The binder covered a surface of the KTSC domain-containing protein from Alteribacter where a short helix and the loop following it lay beside several strands, mixing hydrophobic patches with acidic and basic side chains. The binder was an antibody Fv, and its VH and VL chains are each numbered sequentially here. All structures and binding outcomes were computed, and none was measured.

Target sequence: MEMEFVQINDQQVKSLAYDDMNQQLHVRYQNGEYLVYYGVKKADYVALQGTADTAGFIDSKIALDYRSERMN

Starting design: VH: EVQLVESGGALVQPGRSLRLSCAASGFTFSSYRMHWVRQAPGKGLEWVSGIFRSGDSTGYADSVKGRFTISRDNAKNSLYLQVNSLRAEDTALYYCVKDSFVKGSSYEYSTYFDYWGQGTLVTVSS VL: DIVMTQFPLSLPVTPGEPASISCRSSQSLGYRSSGRNLDWYLQKPGQSPQLLIYLGSNRYSGVPDRFSGSGSGTDFTLKISRVEAEDVGVYYCMQDLRLPTFGQGTRLEIK

A model of the two together, with the target as the first chain:
């Protein structure tokens, strides 16, 4: 199943995708890094979509509550 | 030094309730996820419940959902587990468990259970 | 829930010999087949569990280098290159991608 990435206007984050079924948040960074955050609750993804500082929300909330894995 | 001290375990009849407590020290309690893990006598480990840093989000194993409630008081450095409608299969040593994380690459983090208390014993017997 | 299956459940070992413990998950422990989100714990007799390996292969601080972890996806292995008496206990694999689940445990004994 193809996953749709949404482009983000942010200095560090290039795009996001959220797999609701598996609770996986996919983050592609401007520097080329691609990470998957595991077990991300839908409410946190909704909050991430509503923030003015995408990279800051990831660093201060997502990264500290959820484990991640670098894909590349 | 990190210390986790559980209390509140007892011998109780089925259907009764208990409140388990965990006093935490040696780290910034409000900065870490916390968990309860139990171990029935002679058996393996079973994760029971977890709670996010602020206490705003919680998780439960299916075997305890609806009966157990996890909570935390960050001002008192304390973790709690309210255990209601106790059954014989809830008999176990209940561990208070600290979560922690390690930074990998630039944006990568991993978590693991780094400190465990000594446990408090709950025995459910008629 | 992700089911974690360990093999063997009982592992008698002669001191100084290697030991190998396998853990298999019911689904990949990460995105696609390359996931490596698996931790290993040791519970020595009469003690609380202690972390040995995180993220499949990283030794936790203070863990001797005779312990090593490998694997990805659904199949993971913990190896002890030369078993010592202090290694006796029950070994558990664990994942926490969504809700933590443990394997049934492998009891390592000196014979």
């Amino acid at each position: 199943m193809e996953m749709e990435f949404v482009q983000i206007n942010d200095q560090q984050v290039k795009s996001l995708a959220y797999d609701d079924m598996n609770q996986q948040l996919h983050v592609r960074y401007q520097n080329g890094e691609y990470l998957v955050y595991y077990g991300v609750k839908k409410a946190d993804y909704v909050a991430l979509q509503g923030t003015a500082d995408t990279a800051g929300f990831i660093d201060s909330k997502i990264a500290l509550d959820y484990r991640s894995e670098r894909m590349n | 030094e990190v210390q986790l001290v559980e209390s509140g375990g007892a011998l109780v009849q089925p259907g009764r309730s208990l409140r388990l407590s965990c006093a935490a020290s040696g780290f910034t309690f409000s900065s870490y996820r916390m968990h309860w893990v139990r171990q029935a006598p002679g058996k393996g480990l079973e994760w029971v419940s977890g709670i996010f840093r602020s206490g705003d989000s919680t998780g439960y194993a299916d075997s305890v959902k609806g009966r157990f409630t996890i909570s935390r008081d960050n001002a008192k450095n304390s973790l709690y587990l309210q255990v209601n409608s106790l059954r014989a299969e809830d008999t176990a040593l209940y561990y208070c468990v600290k979560d922690s994380f390690v930074k990998g690459s630039s944006y990568e983090y991993s978590t693991y259970f780094d400190y465990w208390g000594q446990g408090t014993l709950v025995t459910v017997s008629s | 829930d992700i089911v974690m299956t360990q093999f063997p459940l009982s592992l008698p070992v002669t001191p100084g010999e290697p030991a190998s413990i396998s853990c298999r998950s019911s689904q990949s422990l990460g995105y696609r087949s390359s996931g490596r989100n698996l931790d290993w714990y040791l519970q020595k007799p009469g003690q609380s569990p202690q972390l040995l390996i995180y993220l499949g292969s990283n030794r936790y601080s203070g863990v001797p280098d005779r312990f090593s972890g490998s694997g990805s996806g659904t199949d993971f292995t913990l190896k002890i290159s030369r078993v010592e008496a202090e290694d006796v206990g029950v070994y558990y694999c664990m994942q926490d991608l969504r809700l933590p689940t443990f394997g049934q445990g492998t009891r390592l004994e000196i014979k």

Each mutant was made from the best design so far, called the incumbent, and compared with it.

After VH S105D + VL G35S, the binder was predicted to hold the target more loosely than the starting design did. VH S105 had only grazed target E33 and R70, and VL G35 target E69. The mutant could not be placed reliably, so repulsion between the new aspartate and E33 remained a conjecture. Both edits were dropped.

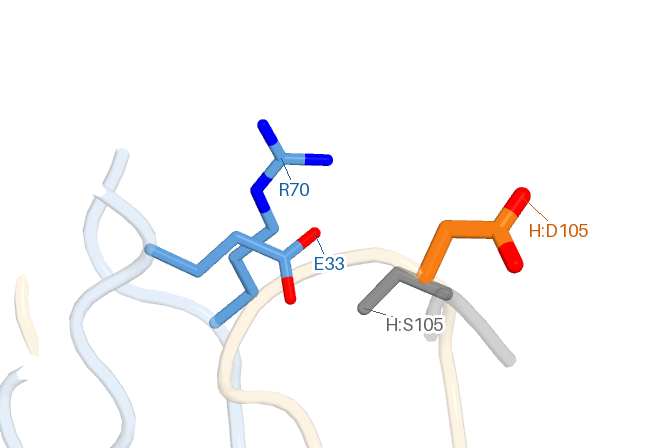
VH S105D is laid onto the earlier design's pose near target E33 and R70, with the old side chain gray, the new one orange and target residues blue. Here and below, any dashes link polar atoms that lie close in one sampled model; the description keeps to bonds found in a majority of the models.

VH E108Y + VH T111H gave a much better predicted binder, which became the incumbent. At VH 108, tyrosine gave up the glutamate's hydrogen bond to the target R70 backbone but extended its packing from target E69 and R70 to L35 and S68. VH H111 packed against target R67 and bonded to the A63 backbone, whereas threonine had bonded to R67 through its own backbone. VL D96 also gained a salt bridge with target R67. The rings probably filled the interface better, although their contributions could not be separated.

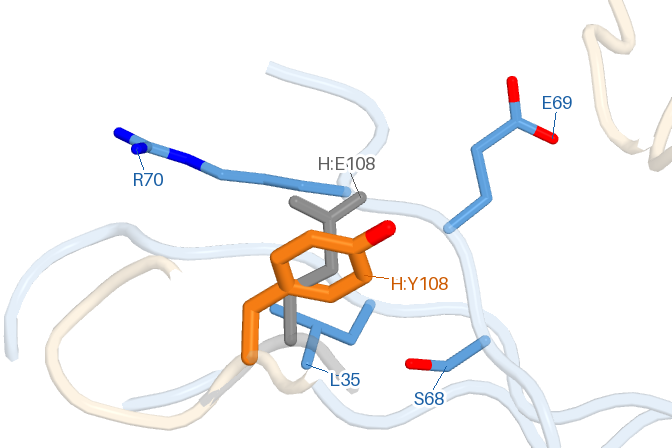
VH E108Y is shown with target L35, S68, E69 and R70.

Carrying VL L29E + VL D39K, the binder was expected to attach far less firmly. VL D39 had formed a salt bridge with target R67, while VL L29 had scarcely reached target E69. No dependable model of the complex emerged, but each edit could have brought like charges together. Neither was kept.

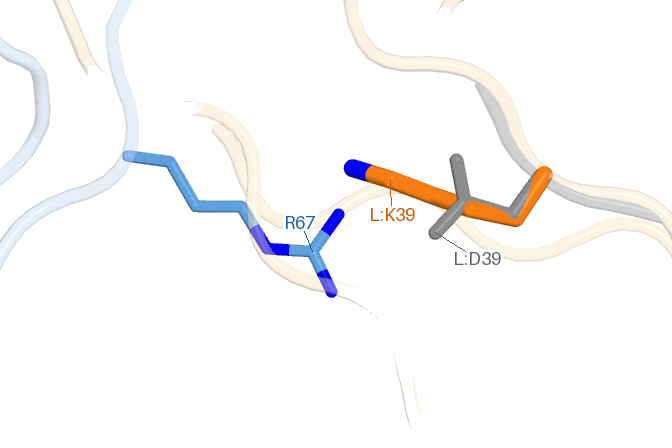
VL D39K is laid onto the earlier design's pose beside target R67.

For VL N37M + VL D96H, the computed result was a loss relative to the incumbent. Methionine packed more widely, against target Y38, R67 and E69, but could not reproduce the asparagine's hydrogen bond to E69. Histidine replaced the salt bridge to target R67 with a hydrogen bond, and VL L97 and R98 lost their contacts with target G39 and Q23, respectively. The extra packing apparently did not repay these losses, and the pair was discarded.

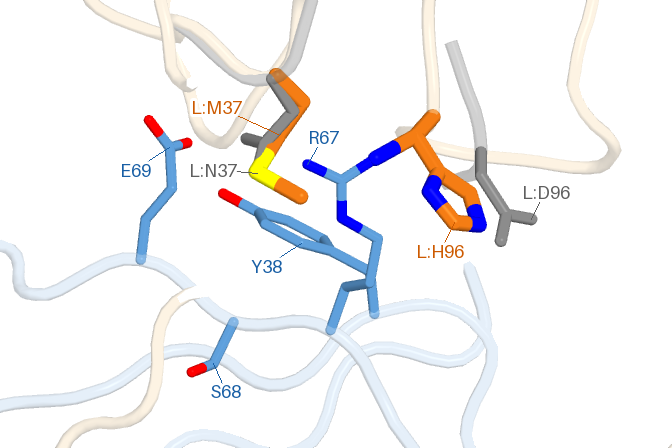
VL N37M + VL D96H are shown with target Y38, R67, S68 and E69.

After VL L55M, the modelled binder held on more tightly, and this mutant became the incumbent. Leucine had made no lasting contact, whereas methionine packed against target E69. Its longer, unbranched side chain probably reached the nonpolar stem of the glutamate.

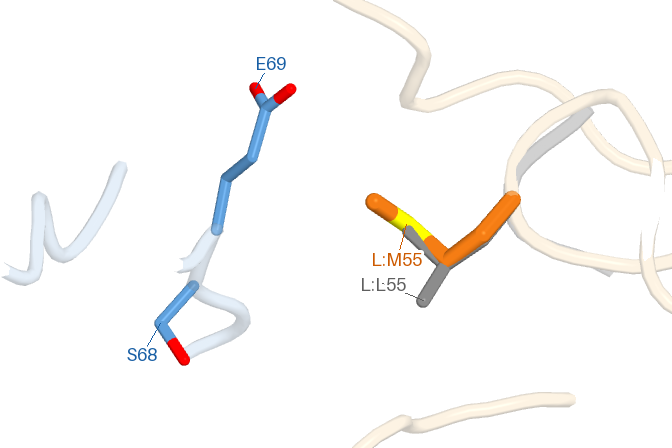
VL L55M is shown with target S68 and E69.

VL Y31F was predicted to be on par with the incumbent. Phenylalanine lost contact with target M3 but still packed against H26, V36 and M71, and its backbone still bonded to target Y38. The hydroxyl therefore seemed dispensable, but with nothing gained, tyrosine stayed.

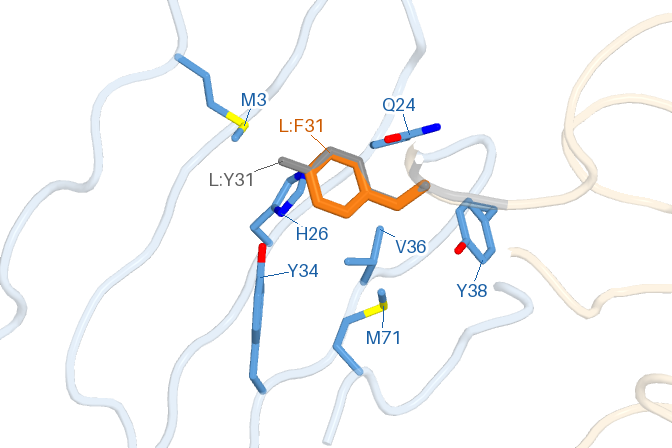
VL Y31F is shown with target M3, H26, V36, Y38 and M71.

With VH R53I + VL R36Y, predicted attachment was far weaker. VH R53 had formed a salt bridge with target D65, bonded to the S60 backbone and packed against L64 and D65, while VL R36 had merely brushed target E69. The mutant had no trustworthy pose. Losing the well-connected VH arginine was the likelier cause, and both edits were rejected.

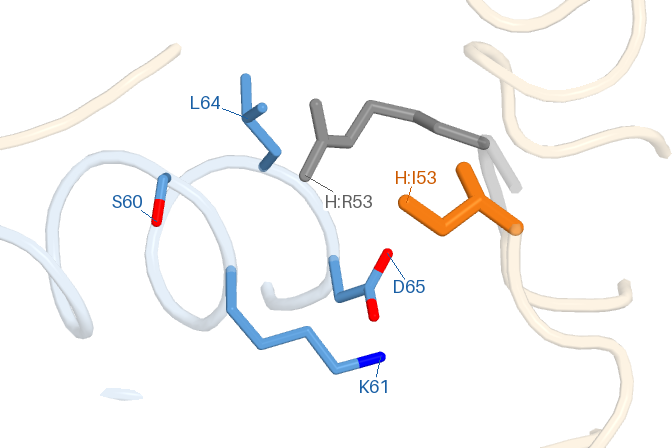
VH R53I is shown with target S60, K61, L64 and D65.

VL G30K produced a large computed loss and was set aside. Glycine had lain at the fringe of target Y38 and E69, but the binder now adopted a different pose, with lysine only skimming target E33 and R70. These faint contacts did not explain the loss; the loop may have needed glycine's small size or backbone freedom.

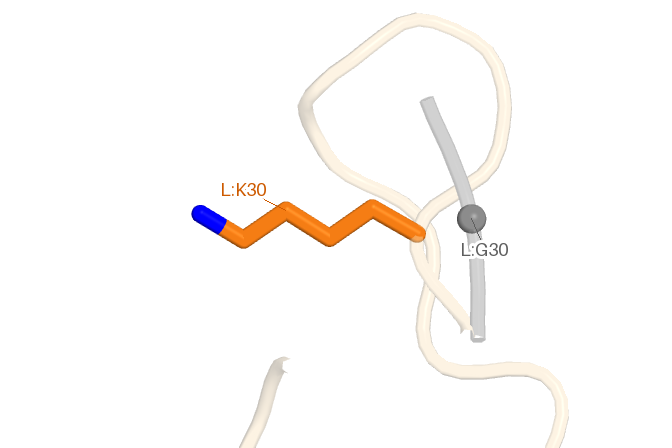
VL G30K is shown with the old binder laid onto the new pose and no target residue close enough to be drawn.

After VL S34H + VL R98N, the binder was expected to hold on about as tightly as the incumbent. Serine had hardly touched the target, whereas histidine packed against target M71 and bonded to its backbone. Asparagine bonded to target Q23 but surrendered the arginine's packing on N22 and Q23 and its bonds to the M21 and N22 backbone. Gains and losses may have cancelled, and the incumbent stood.

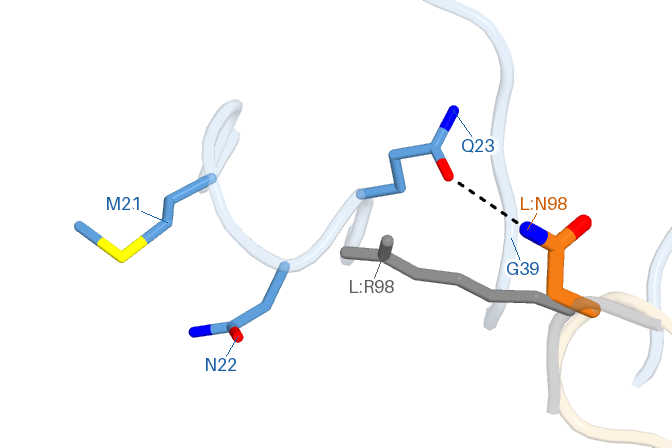
VL R98N is shown with target M21, N22, Q23 and G39.

VH F52H + VL L29F made a far poorer predicted binder. Histidine preserved the packing on target D65 and Y66 and added a bond to the D65 backbone, while VL 29 stayed marginal to target E69. However, VL Y31 lost its contacts with target H26, V36 and Y38. The bulkier VL F29 may have displaced their shared loop, though neither edit was tested alone. Both were dropped.

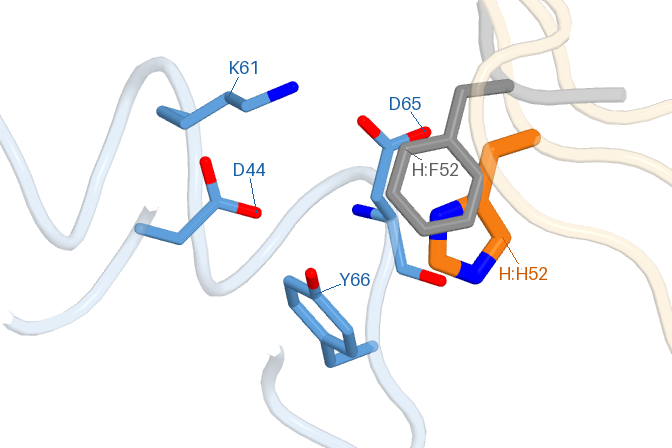
VH F52H is shown with target D44, K61, D65 and Y66.

Carrying VH S105N + VL L97S, the modelled binder attached less firmly. VH 105 lost its hydrogen bond to target E33, and VL 97 kept its backbone bond to target G39 but no longer packed against Y38. New polar contacts formed with target D59 and E33, while VH R53 lost part of its hold on target D65. The exchange seemed unfavorable, and neither edit was retained.

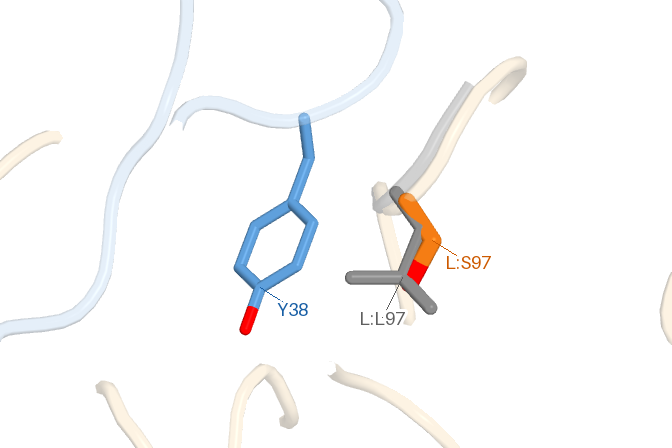
VL L97S is shown with target Y38.

The computed result for VH R33E + VL Y31F was a large loss, with no reliable pose, and the pair was rejected. Because VL Y31F alone had been neutral, VH R33E was the probable cause. Arginine had packed against target D65 and bonded to its backbone. Glutamate could not donate that bond and would bring negative charge to an aspartate, which apparently outweighed any relief of repulsion from target R67.

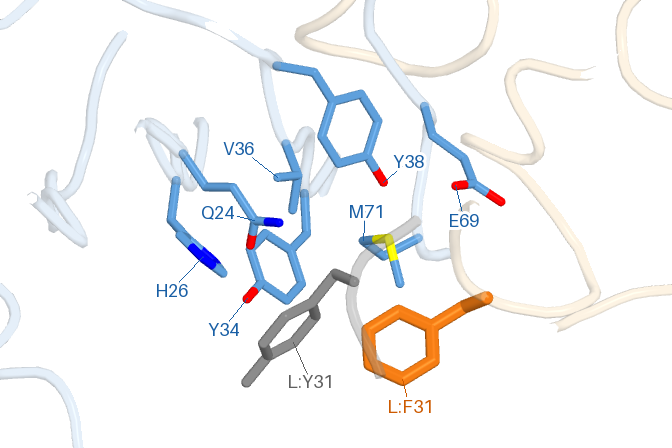
VL Y31F is laid onto the earlier design's pose near target H26, V36, Y38 and M71.

After VL N37F, the binder was predicted to hold on far more loosely, so asparagine stayed. The ring packed against target Y38, R67, S68 and E69, and new backbone bonds formed nearby. Yet the asparagine's hydrogen bond to E69 vanished, as did the VL D39 salt bridge to R67 and the VL M55 contact with E69. Together with the methionine mutant, this suggested a site suited to a small polar side chain.

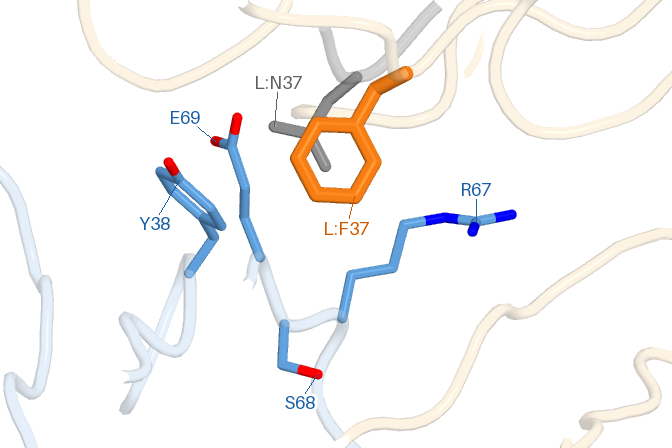
VL N37F is shown with target Y38, R67, S68 and E69.

VH S110A + VL D96H gave a better predicted binder and became the incumbent. VH 110 had no persistent target contact before or after. VL H96 again traded the salt bridge with target R67 for a hydrogen bond, keeping its packing. Target R67 now paired with VH D99 instead of VL D39 and bonded to the VH H111 backbone, while VL L97 and R98 lost contacts with target G39 and Q23. The reorganization around R67 may have helped, but VL D96H had also appeared in a losing pair, so neither edit could be credited alone.

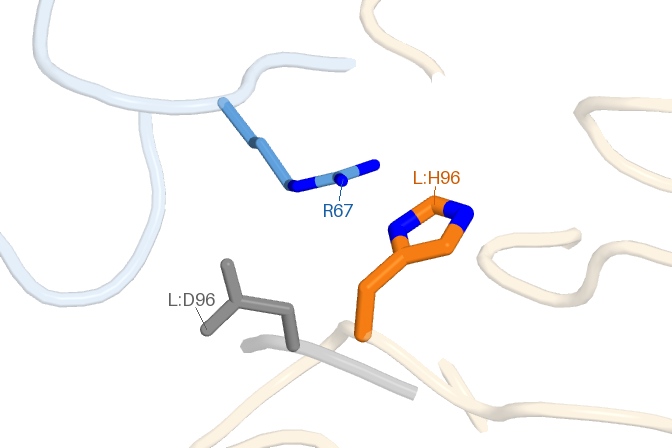
VL D96H is shown with target R67.

With VH R53S + VH Y109R, the binder was expected to attach far less firmly, and no credible pose was found. Serine removed the charge that had paired with target D65, while arginine replaced a ring lying against target A63 and L64. Either could have disrupted recognition of the helix, and neither was kept.

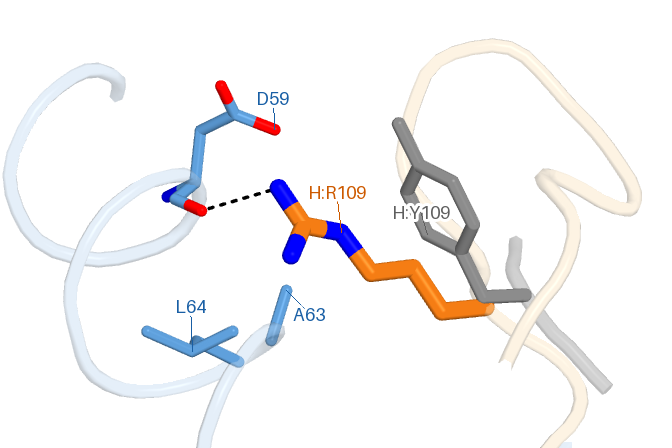
VH Y109R is shown with target D59, A63 and L64.

VH Y112H + VL R98D produced a large computed loss and was discarded. The original residues had made only glancing contact with target R67 and N22, respectively, and the mutant could not be positioned with confidence. The contacts offered no explanation.

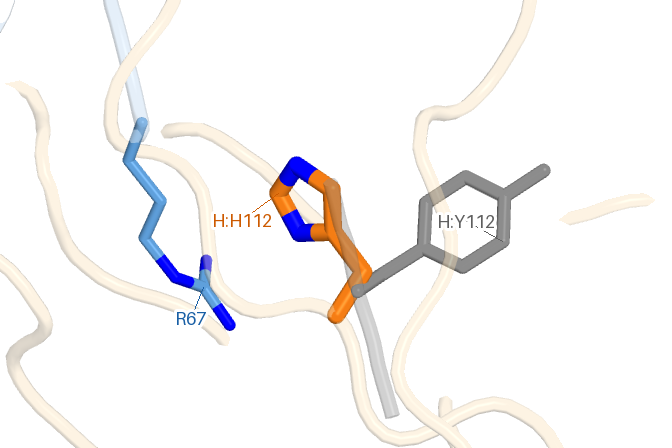
VH Y112H is laid onto the earlier design's pose beside target R67.

After VH F101D + VL R36N, the predicted hold was far looser, and the incumbent stood. VH F101 had packed against target L64, and VL R36 had bonded through its backbone to target E69. The mutant's placement was uncertain, but a carboxylate was plausibly a poor partner for leucine.

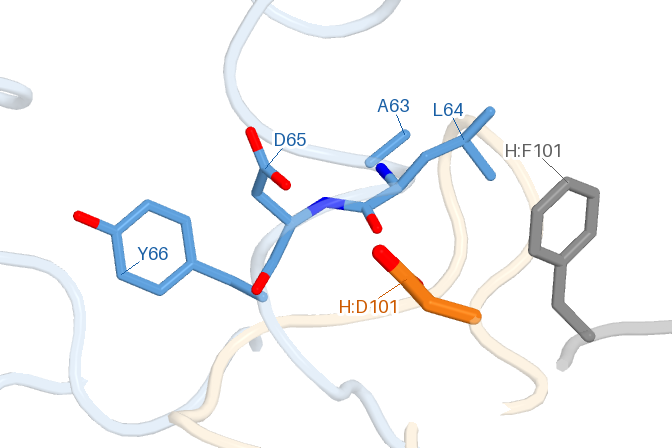
VH F101D is laid onto the earlier design's pose near target A63, L64, D65 and Y66.

The best design overall carried VH E108Y + VH S110A + VH T111H + VL L55M + VL D96H. It was predicted to bind far better than the starting design, with a confidently modelled interface.

Final design: VH: EVQLVESGGALVQPGRSLRLSCAASGFTFSSYRMHWVRQAPGKGLEWVSGIFRSGDSTGYADSVKGRFTISRDNAKNSLYLQVNSLRAEDTALYYCVKDSFVKGSSYYYAHYFDYWGQGTLVTVSS VL: DIVMTQFPLSLPVTPGEPASISCRSSQSLGYRSSGRNLDWYLQKPGQSPQLLIYMGSNRYSGVPDRFSGSGSGTDFTLKISRVEAEDVGVYYCMQHLRLPTFGQGTRLEIK

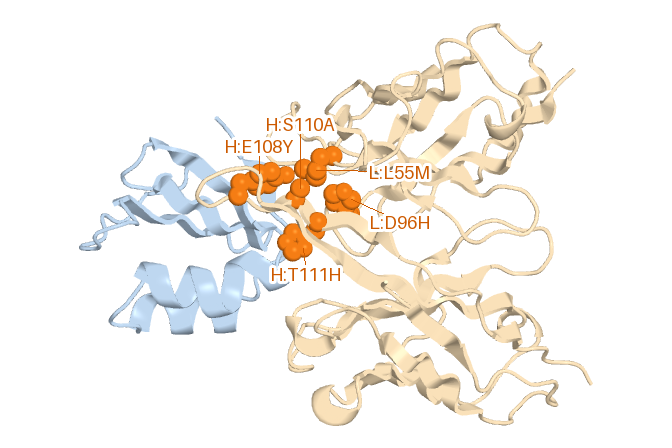
The whole final complex is shown with the target pale blue, the binder pale orange and the side chains that differ from the start as orange spheres.

For this target, the predictions favored rings against the nonpolar surfaces: VH F101 and Y109 on target L64, VH Y108 across target L35 and S68 to R70, and tyrosine or phenylalanine at VL 31 against target H26, V36 and M71. They favored arginines at VH 33 and 53 around target D65, and histidines at VH 111 and VL 96 around target R67, with VH D99 supplying the opposite charge. Most of these preferences rested on contacts and paired edits. Single edits gave firmer support for methionine at VL 55 and asparagine at VL 37, both meeting target E69, and for glycine at VL 30. The predictions argued against bulky hydrophobic residues at VL 37, lysine at VL 30, charge reversal at VH 33 or VL 39, and added packing that came at the expense of established polar contacts.